# Minibinder design against a MarR family regulator

The target is a MarR family transcriptional regulator from Alphaproteobacteria.

Target sequence: MSDQAEKKPETATGADPASGSDLAQDEKYVLDDQIGYLLRKAYQRNAVLFSEKVQDLTPTQFAVMARLTELSSVSQNQLGRTVGLDVATTKGVIDRLLARGLVQTAPSPSDRRRQLISLTEEGWQFFMQKAQLGLEVSEDTLAPLTQSEKRNLLRILRKLQ

Starting binder sequence: PTEEEKEMKRKLVDIALKLKEIVRKGKGLSGEEKKEAFKALLRILVVINQLRFEEALRRLREVAEKFDPEDRKKAEEFMERKLQ

The predicted pose of the binder on its target:
Amino acid sequence: MSDQAEKKPETATGADPASGSDLAQDEKYVLDDQIGYLLRKAYQRNAVLFSEKVQDLTPTQFAVMARLTELSSVSQNQLGRTVGLDVATTKGVIDRLLARGLVQTAPSPSDRRRQLISLTEEGWQFFMQKAQLGLEVSEDTLAPLTQSEKRNLLRILRKLQ
Amino acid sequence: PTEEEKEMKRKLVDIALKLKEIVRKGKGLSGEEKKEAFKALLRILVVINQLRFEEALRRLREVAEKFDPEDRKKAEEFMERKLQ
């Protein structure tokens, strides 16, 4: 369903708007050309491939752990913001990772009233085991694309953040 | 990627995972040193997946050079066997 709608208009024949079969491809109002739909389909492709390859983490749990490898330690609220999660979802994910012994809390050295989240040694080992699988999911998700298209897609998506 | 590139990728990933295990069990590494080694190995996985094999191998050797002599020998022997 990855219809890369052709952008060139065909010569218009003065067709009545009620005669949809006479419309040029780029003049039709179709769901398949809507960016929101296309993004949802691409996300679903990635989500399916993730679930097939990474059994012991949800994508959200994976993202939280990956961010912790980058940030080392961070408040719960900052962690949620950096992975695009609301407060309740962030708390739920962190609680499940705490219960598994993959993350830990400690008071901030600069403000002992603040609690910081970080990976445990077991969490680092567990994530290291999953990291290559995450990269393979990205490769599989992007497999239909040429190398140039992959670079362009990532560049473009970053502009939309 | 070509079949040769897929094979080299598998070999280098295997080496990175072996080094991860050596870091986990490493006797002379502090918790902070282990974390830095893991971060380096994560970056190497990215380099491998970019098909930058010479750079990945260079960085794998750099990680191994920081191991105690016994672990370094173990890592270097594993790499040699994998890359024959």
């Amino acid at each position: 369903m990855s219809d890369q709608a052709e952008k060139k208009p065909e010569t218009a024949t003065g067709a009545d708007p009620a005669s949809g079969s006479d419309l040029a491809q780029d003049e039709k109002y179709v769901l398949d050309d809507q960016i929101g739909y296309l993004l949802r389909k691409a996300y679903q492709r990635n989500a399916v491939l993730f679930s097939e390859k990474v059994q012991d983490l949800t994508p959200t749990q994976f993202a939280v752990m990956a961010r912790l490898t980058e940030l080392s330690s961070v408040s719960q609220n900052q962690l949620g913001r950096t992975v695009g999660l609301d407060v309740a979802t962030t708390k739920g994910v962190i609680d499940r990772l705490l219960a598994r012994g993959l993350v830990q809390t400690a008071p901030s050295p600069s403000d002992r009233r603040r609690q910081l989240i970080s990976l445990t040694e077991e969490g680092w080992q567990f994530f290291m085991q999953k990291a290559q699988l995450g990269l393979e999911v990205s490769e599989d998700t992007l497999a239909p694309l040429t190398q140039s298209e992959k670079r362009n897609l990532l560049r473009i998506l970053r502009k939309l953040q | 990627p070509t079949e040769e590139e897929k094979e080299m990728k598998r070999k280098l990933v295997d080496i990175a995972l072996k080094l991860k295990e050596i870091v986990r069990k490493g006797k002379g590494l502090s918790g902070e040193e282990k974390k830095e080694a893991f971060k380096a190995l994560l970056r190497i996985l990215v380099v491998i997946n970019q098909l930058r094999f010479e750079e990945a191998l260079r960085r794998l050797r750099e990680v191994a050079e920081k191991f105690d002599p016994e672990d370094r020998k173990k890592a270097e022997e594993f790499m040699e066997r994998k890359l024959q």

All structures and outcomes here are computed, and none has been measured by experiment.

## Round 1: binder positions 9, 38 and 45

Phenylalanine in place of Lys9, threonine in place of Phe38 and isoleucine in place of Leu45, versus the starting design: predicted binding is much weaker. Originally, Lys9 forms a salt bridge with target Glu139, Phe38 rests against target Trp124, Gln125 and Met128, and Leu45 grazes the target. The variant has no reliable placement, and any of the mutations could be responsible. The start remains the running best.

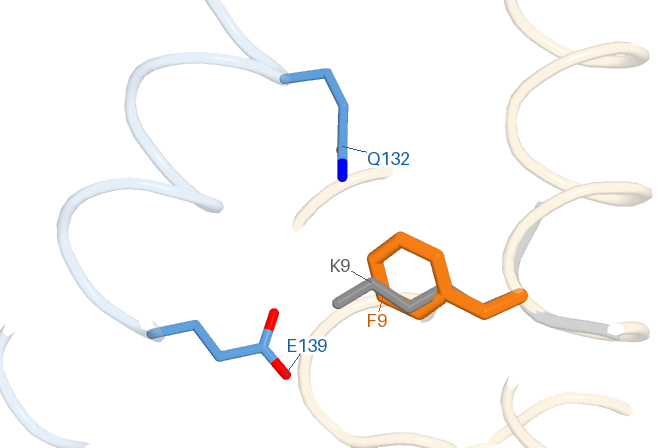
Phenylalanine (orange) in place of Lys9 (gray), overlaid on the earlier pose, with target Gln132 and Glu139 (blue). Only one of the repeated predictions is pictured each time, with dashes for its possible hydrogen bonds; the discussion ignores those that don't recur across predictions.

## Round 2: binder position 24

There is reason to expect that glycine in place of Arg24 strengthens binding. The arginine, in the binder's first helix, lies against target Gln125, whereas glycine only brushes Glu121 and Gln125. Binder Lys20 gains a backbone hydrogen bond to Gln125, so removing the long side chain may let the helix settle closer. Gly24 is carried forward.

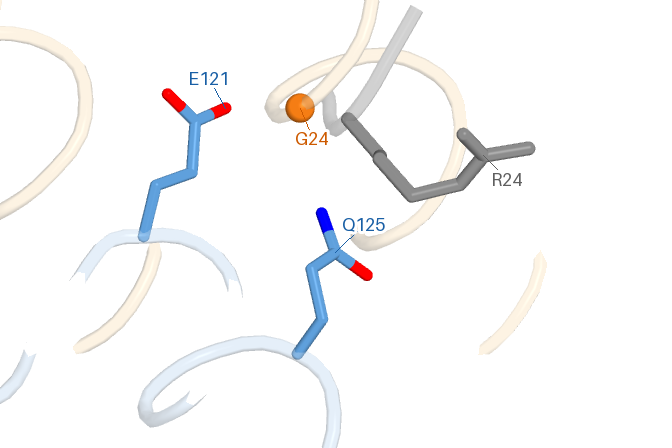
Glycine in place of Arg24, with target Glu121 and Gln125.

## Round 3: binder position 38

With asparagine in place of Phe38, interaction with the target is predicted to be strongly disfavoured. The ring, on the second helix, meets target Trp124 and Gln125, but asparagine keeps only Trp124. Binder Lys20 also loses its backbone hydrogen bond to Gln125 and its hydrogen bond to Gln129. In this background, the ring may help position the neighbouring helix. Phe38 stays.

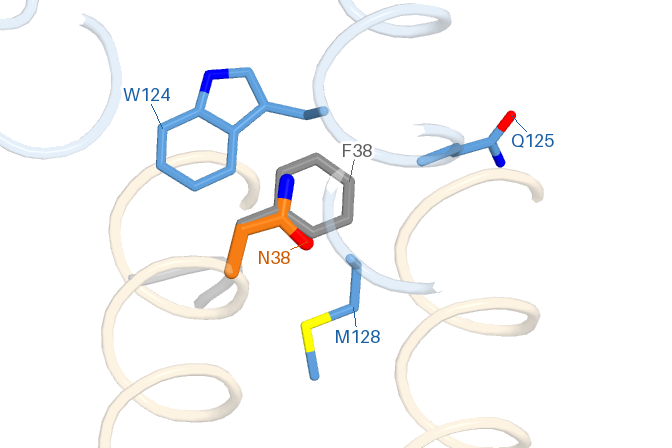
Asparagine in place of Phe38, with target Trp124, Gln125 and Met128.

## Round 4: binder position 42

We would call asparagine in place of Leu42 a heavy loss for predicted binding. Leucine, on the second helix, nestles against target Thr69, Phe127 and Met128, and without it no convincing complex emerges. This largely nonpolar patch probably offers an amide little to replace its hydrogen bonds with water. Leu42 stays.

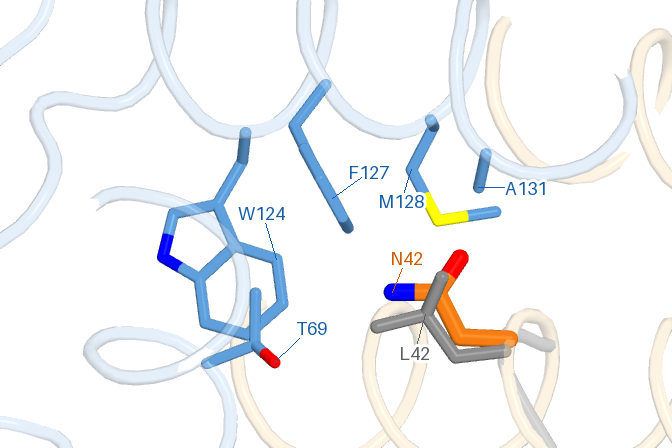
Asparagine in place of Leu42, overlaid on the earlier pose, with target Thr69, Phe127 and Met128.

## Round 5: binder positions 1, 9 and 41

Valine in place of Pro1, tryptophan in place of Lys9 and methionine in place of Leu41 yield a much looser predicted binder. Pro1 and Leu41 have only glancing contacts, with target Glu139 and Met128 respectively, and the variant cannot be placed with confidence. Losing the Lys9 salt bridge is a plausible cause, though it is not isolated. The running best stands.

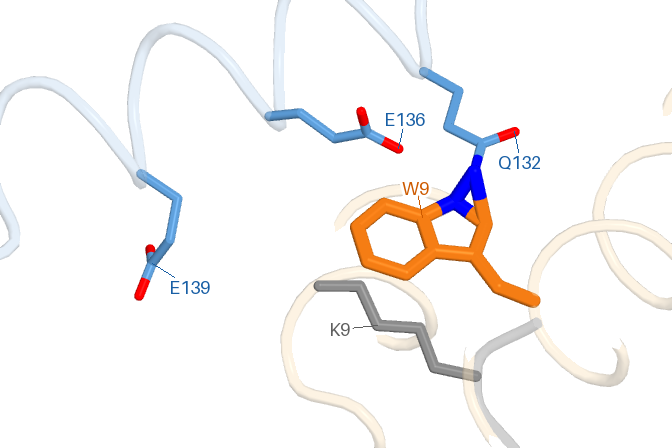
Tryptophan in place of Lys9, with target Gln132, Glu136 and Glu139.

## Round 6: binder positions 20, 42 and 45

With glutamate in place of Lys20, isoleucine in place of Leu42 and glutamate in place of Leu45, the modelled complex is far less stable. In the running best, Lys20 hydrogen-bonds to target Gln125 and Gln129, Leu42 fills its nonpolar patch, and Leu45 leans on target Gln132. The variant's binding mode is uncertain. Burying new negative charge or changing the branching at 42 could each be costly, and nothing is kept.

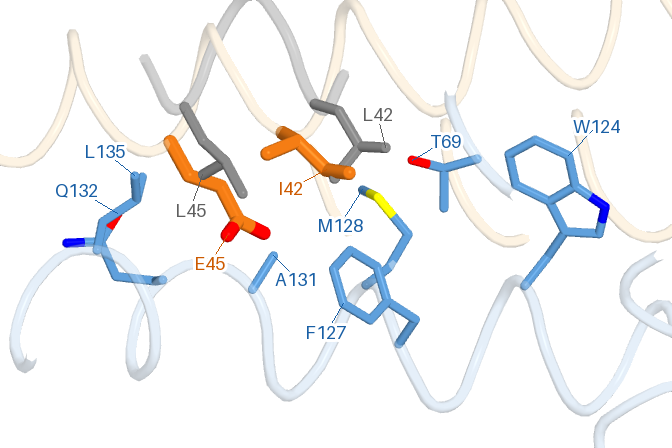
Isoleucine in place of Leu42 and glutamate in place of Leu45, with target Thr69, Phe127, Met128 and Gln132.

## Round 7: binder positions 35 and 41

Leucine in place of Lys35 and tyrosine in place of Leu41, versus the running best: predicted binding is much weaker. The original second-helix residues only skim target Trp124 and Met128 respectively, yet the variant finds no dependable pose. Such light contacts do not explain the size of the drop. Both mutations are discarded.

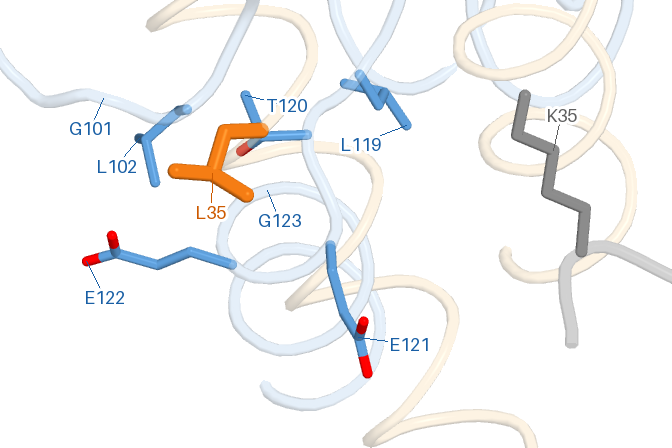
Leucine in place of Lys35, overlaid on the earlier pose, with target Thr120, Glu121 and Glu122.

## Round 8: binder positions 42 and 45

Serine in place of Leu42 and phenylalanine in place of Leu45 can be expected to weaken binding greatly. The leucines cover target Thr69, Phe127, Met128 and Gln132, and no trustworthy arrangement replaces these contacts. A small polar residue at 42 probably leaves the patch unfilled, consistent with round 4, although Phe45 may contribute. Both leucines stay.

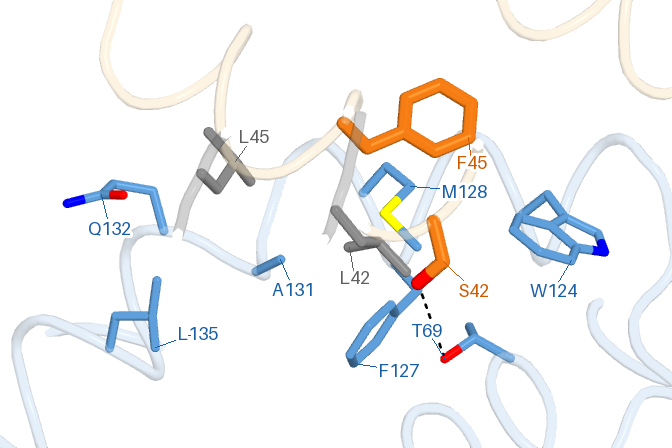
Serine in place of Leu42 and phenylalanine in place of Leu45, with target Thr69, Phe127, Met128 and Gln132.

## Round 9: binder position 20

With isoleucine in place of Lys20, interaction with the target is predicted to be strongly favoured. Lysine hydrogen-bonds to target Gln125 and Gln129 and lies along Gln125 and Met128. Isoleucine retains only the Met128 contact. A compact hydrophobic group probably suits the methionine better than a flexible charged one, and exposed hydrogen bonds often add little because water competes for them. Ile20 is carried forward.

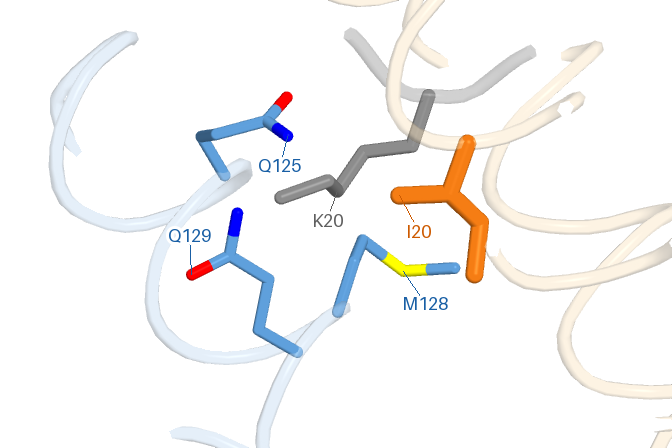
Isoleucine in place of Lys20, with target Gln125, Met128 and Gln129.

## Round 10: binder position 35

We would call leucine in place of Lys35 a major setback for predicted binding. Lysine now rests against target Trp124, while the leucine variant has no reliable placement. This time the mutation is alone, which suggests it could also account for round 7. The contacts do not show why leucine fares so poorly. Lys35 stays.

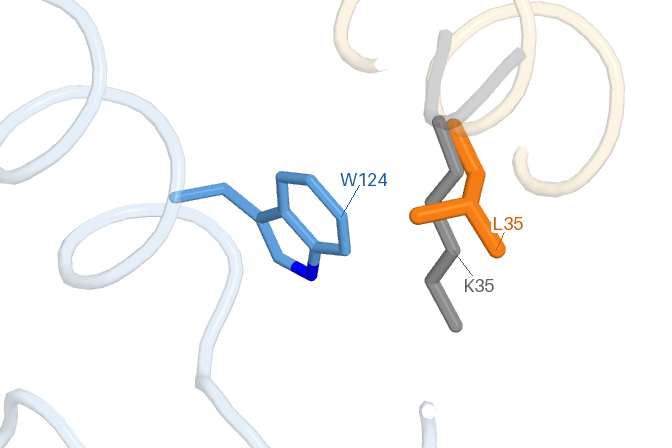
Leucine in place of Lys35, with target Trp124.

## Round 11: binder positions 9 and 38

Serine in place of Lys9 and isoleucine in place of Phe38 yield a far looser binder in the prediction. Serine cannot form the salt bridge to target Glu139, and isoleucine lacks the flat ring that meets target Trp124 and Met128. No credible pose emerges, and the two effects cannot be separated. The running best is unchanged.

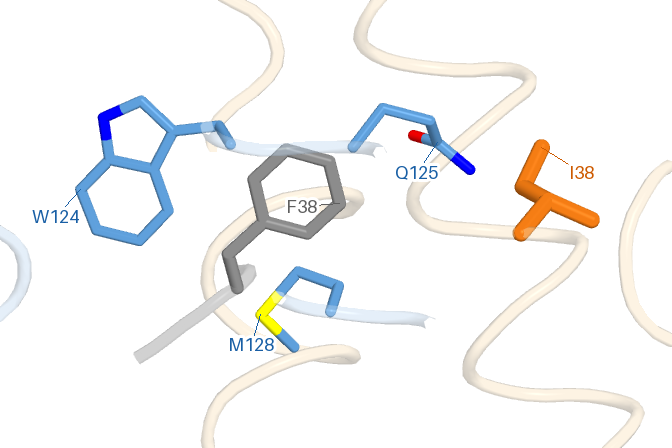
Isoleucine in place of Phe38, overlaid on the earlier pose, with target Trp124, Gln125 and Met128.

## Round 12: binder positions 17 and 38

With methionine in place of Leu17 and asparagine in place of Phe38, the modelled complex is more stable. Leu17, in the first helix, has no lasting target contact, whereas methionine reaches target Gln129. Asn38 preserves the ring's contacts with target Trp124 and Met128, and binder Leu45 picks up target Ala131.

The same asparagine fared badly in round 3, where Lys20 lost hydrogen bonds. Ile20 may have removed that dependence, or Met17 may compensate. Neither new mutation can be credited alone, and both are carried forward.

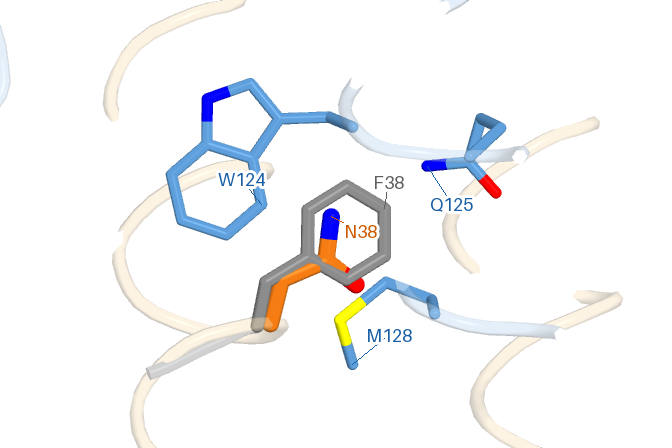
Asparagine in place of Phe38, with target Trp124, Gln125 and Met128.

## Round 13: binder position 39

Proline in place of Lys39, versus the running best: predicted binding is weaker. Both residues sit against target Trp124, but binder Leu45 loses its contact with target Ala131. Proline lacks the backbone NH that a helix uses for hydrogen bonding, so it may distort the second helix. Lys39 stays.

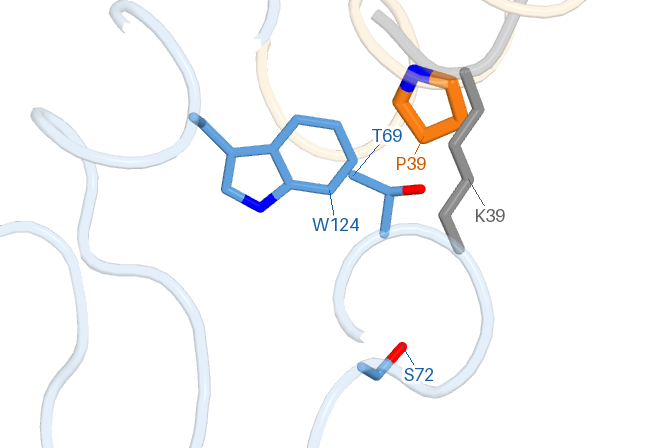
Proline in place of Lys39, with target Thr69, Ser72 and Trp124.

## Round 14: binder positions 11, 47 and 72

Arginine in place of Lys11, leucine in place of Val47 and leucine in place of Arg72 are expected to strengthen binding. These positions, in the first, second and fourth helices, make no persistent target contact before or after, and binder Leu45 even loses target Ala131. The contacts do not explain the gain, though an effect on the binder's own fold is possible. All three are carried forward.

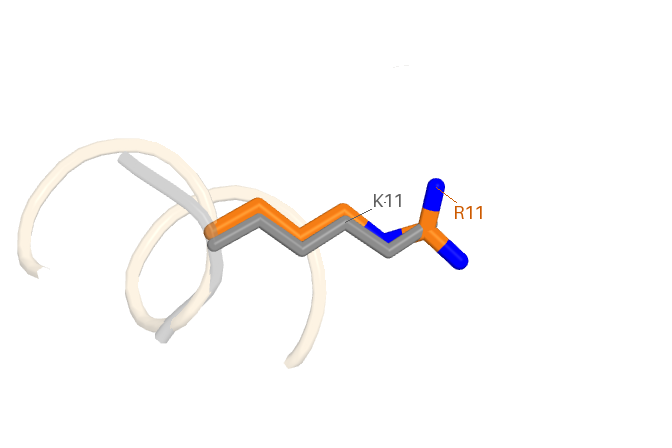
Arginine in place of Lys11, with no target residue close enough to be drawn.

## Round 15: binder position 35

With valine in place of Lys35, interaction with the target is predicted to be essentially unaffected. Valine meets target Trp124 just as lysine does, so a positive charge seems unnecessary here. Leucine's earlier results may therefore reflect its shape or the different backgrounds. The running best keeps Lys35.

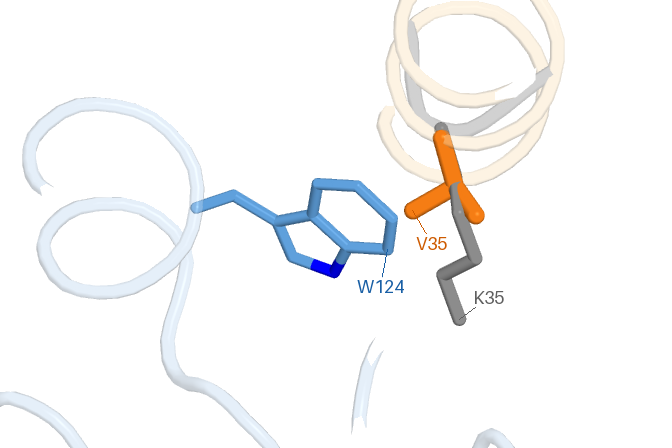
Valine in place of Lys35, with target Trp124.

## Round 16: binder positions 38, 39 and 49

We would call tyrosine in place of Asn38, phenylalanine in place of Lys39 and methionine in place of Asn49 a loss for predicted binding. Tyr38 adds a hydrogen bond to target Gln125, Phe39 adds target Thr69, and binder Val46 reaches target Leu135. Met49 keeps Leu135 and extends to target Glu136 and Glu139, but gives up the asparagine's hydrogen bond to target Gln132. That trade, which puts a nonpolar group beside acidic residues, may outweigh the added contacts, though it is not tested alone. Nothing is kept.

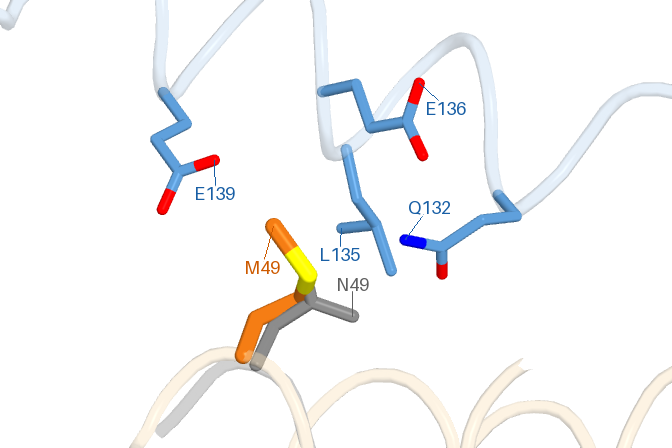
Methionine in place of Asn49, with target Gln132, Leu135, Glu136 and Glu139.

## Round 17: binder positions 20 and 38

Alanine in place of Ile20 and phenylalanine in place of Asn38 yield a looser predicted binder. Ala20 still touches target Met128, and Phe38 adds target Gln125 to Trp124 and Met128. Binder Met17, Leu41 and Leu45 also close in on Met128. These additions may not make up for the lost bulk of isoleucine, but the mutations are not separated. Both are discarded.

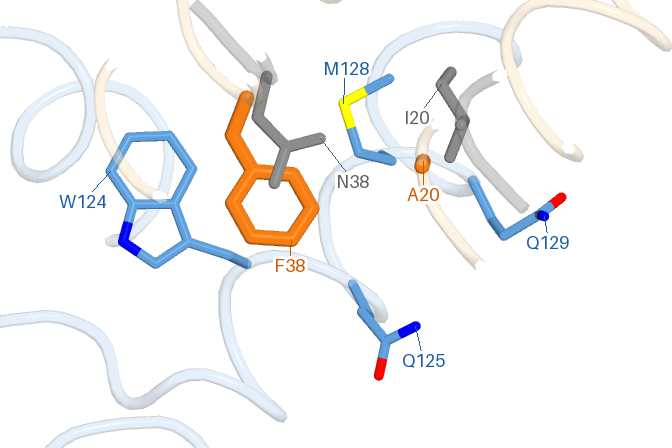
Phenylalanine in place of Asn38 and alanine in place of Ile20, with target Trp124, Gln125, Met128 and Gln129.

## The best design overall

The round 14 design is the best, with a confidently modelled interface and much stronger predicted binding than the start. It carries Arg11, Met17, Ile20, Gly24, Asn38, Leu47 and Leu72.

Final binder sequence: PTEEEKEMKRRLVDIAMKLIEIVGKGKGLSGEEKKEANKALLRILVLINQLRFEEALRRLREVAEKFDPEDLKKAEEFMERKLQ

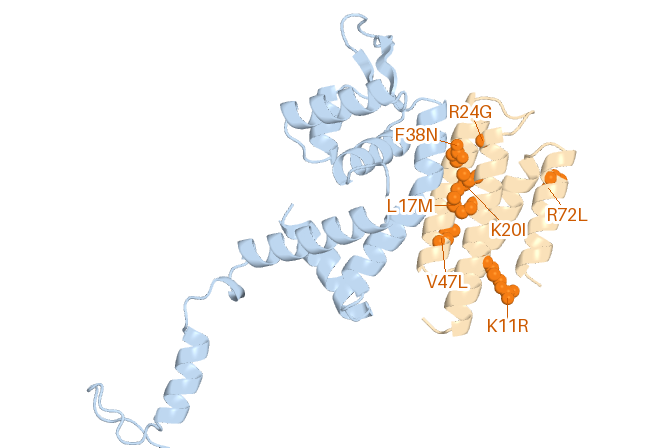
The final complex, with the target pale blue, the binder pale orange and side chains that differ from the start as orange spheres.

## What the target wants from a binder

The predictions favour a hydrophobic centre around target Met128, supplied by binder Ile20 and Leu42, with the leucine also covering target Thr69 and Phe127. Nearby, they favour glycine over arginine at binder position 24.

Target Trp124 is met by binder positions 35, 38 and 39. Lysine or valine serves at 35, and Lys39 is retained. Position 38 depends on context: phenylalanine is preferred to asparagine alongside Lys20, while the best design pairs Asn38 with Met17 and Ile20.

Binder Met17 contacts target Gln129, and binder Val13 and Leu45 flank target Gln132. Binder Asn49 hydrogen-bonds to Gln132 and touches target Leu135. Salt bridges join binder Lys9 to target Glu139 and binder Lys34 to target Glu121. These polar contacts look worth preserving, although none is tested in isolation.

The predictions argue against polar residues at binder position 42, leucine at 35 and proline at 39. They also give no reason to add contacts for their own sake, since a well-placed hydrophobic side chain can outperform a hydrogen-bonding one that touches more of the target.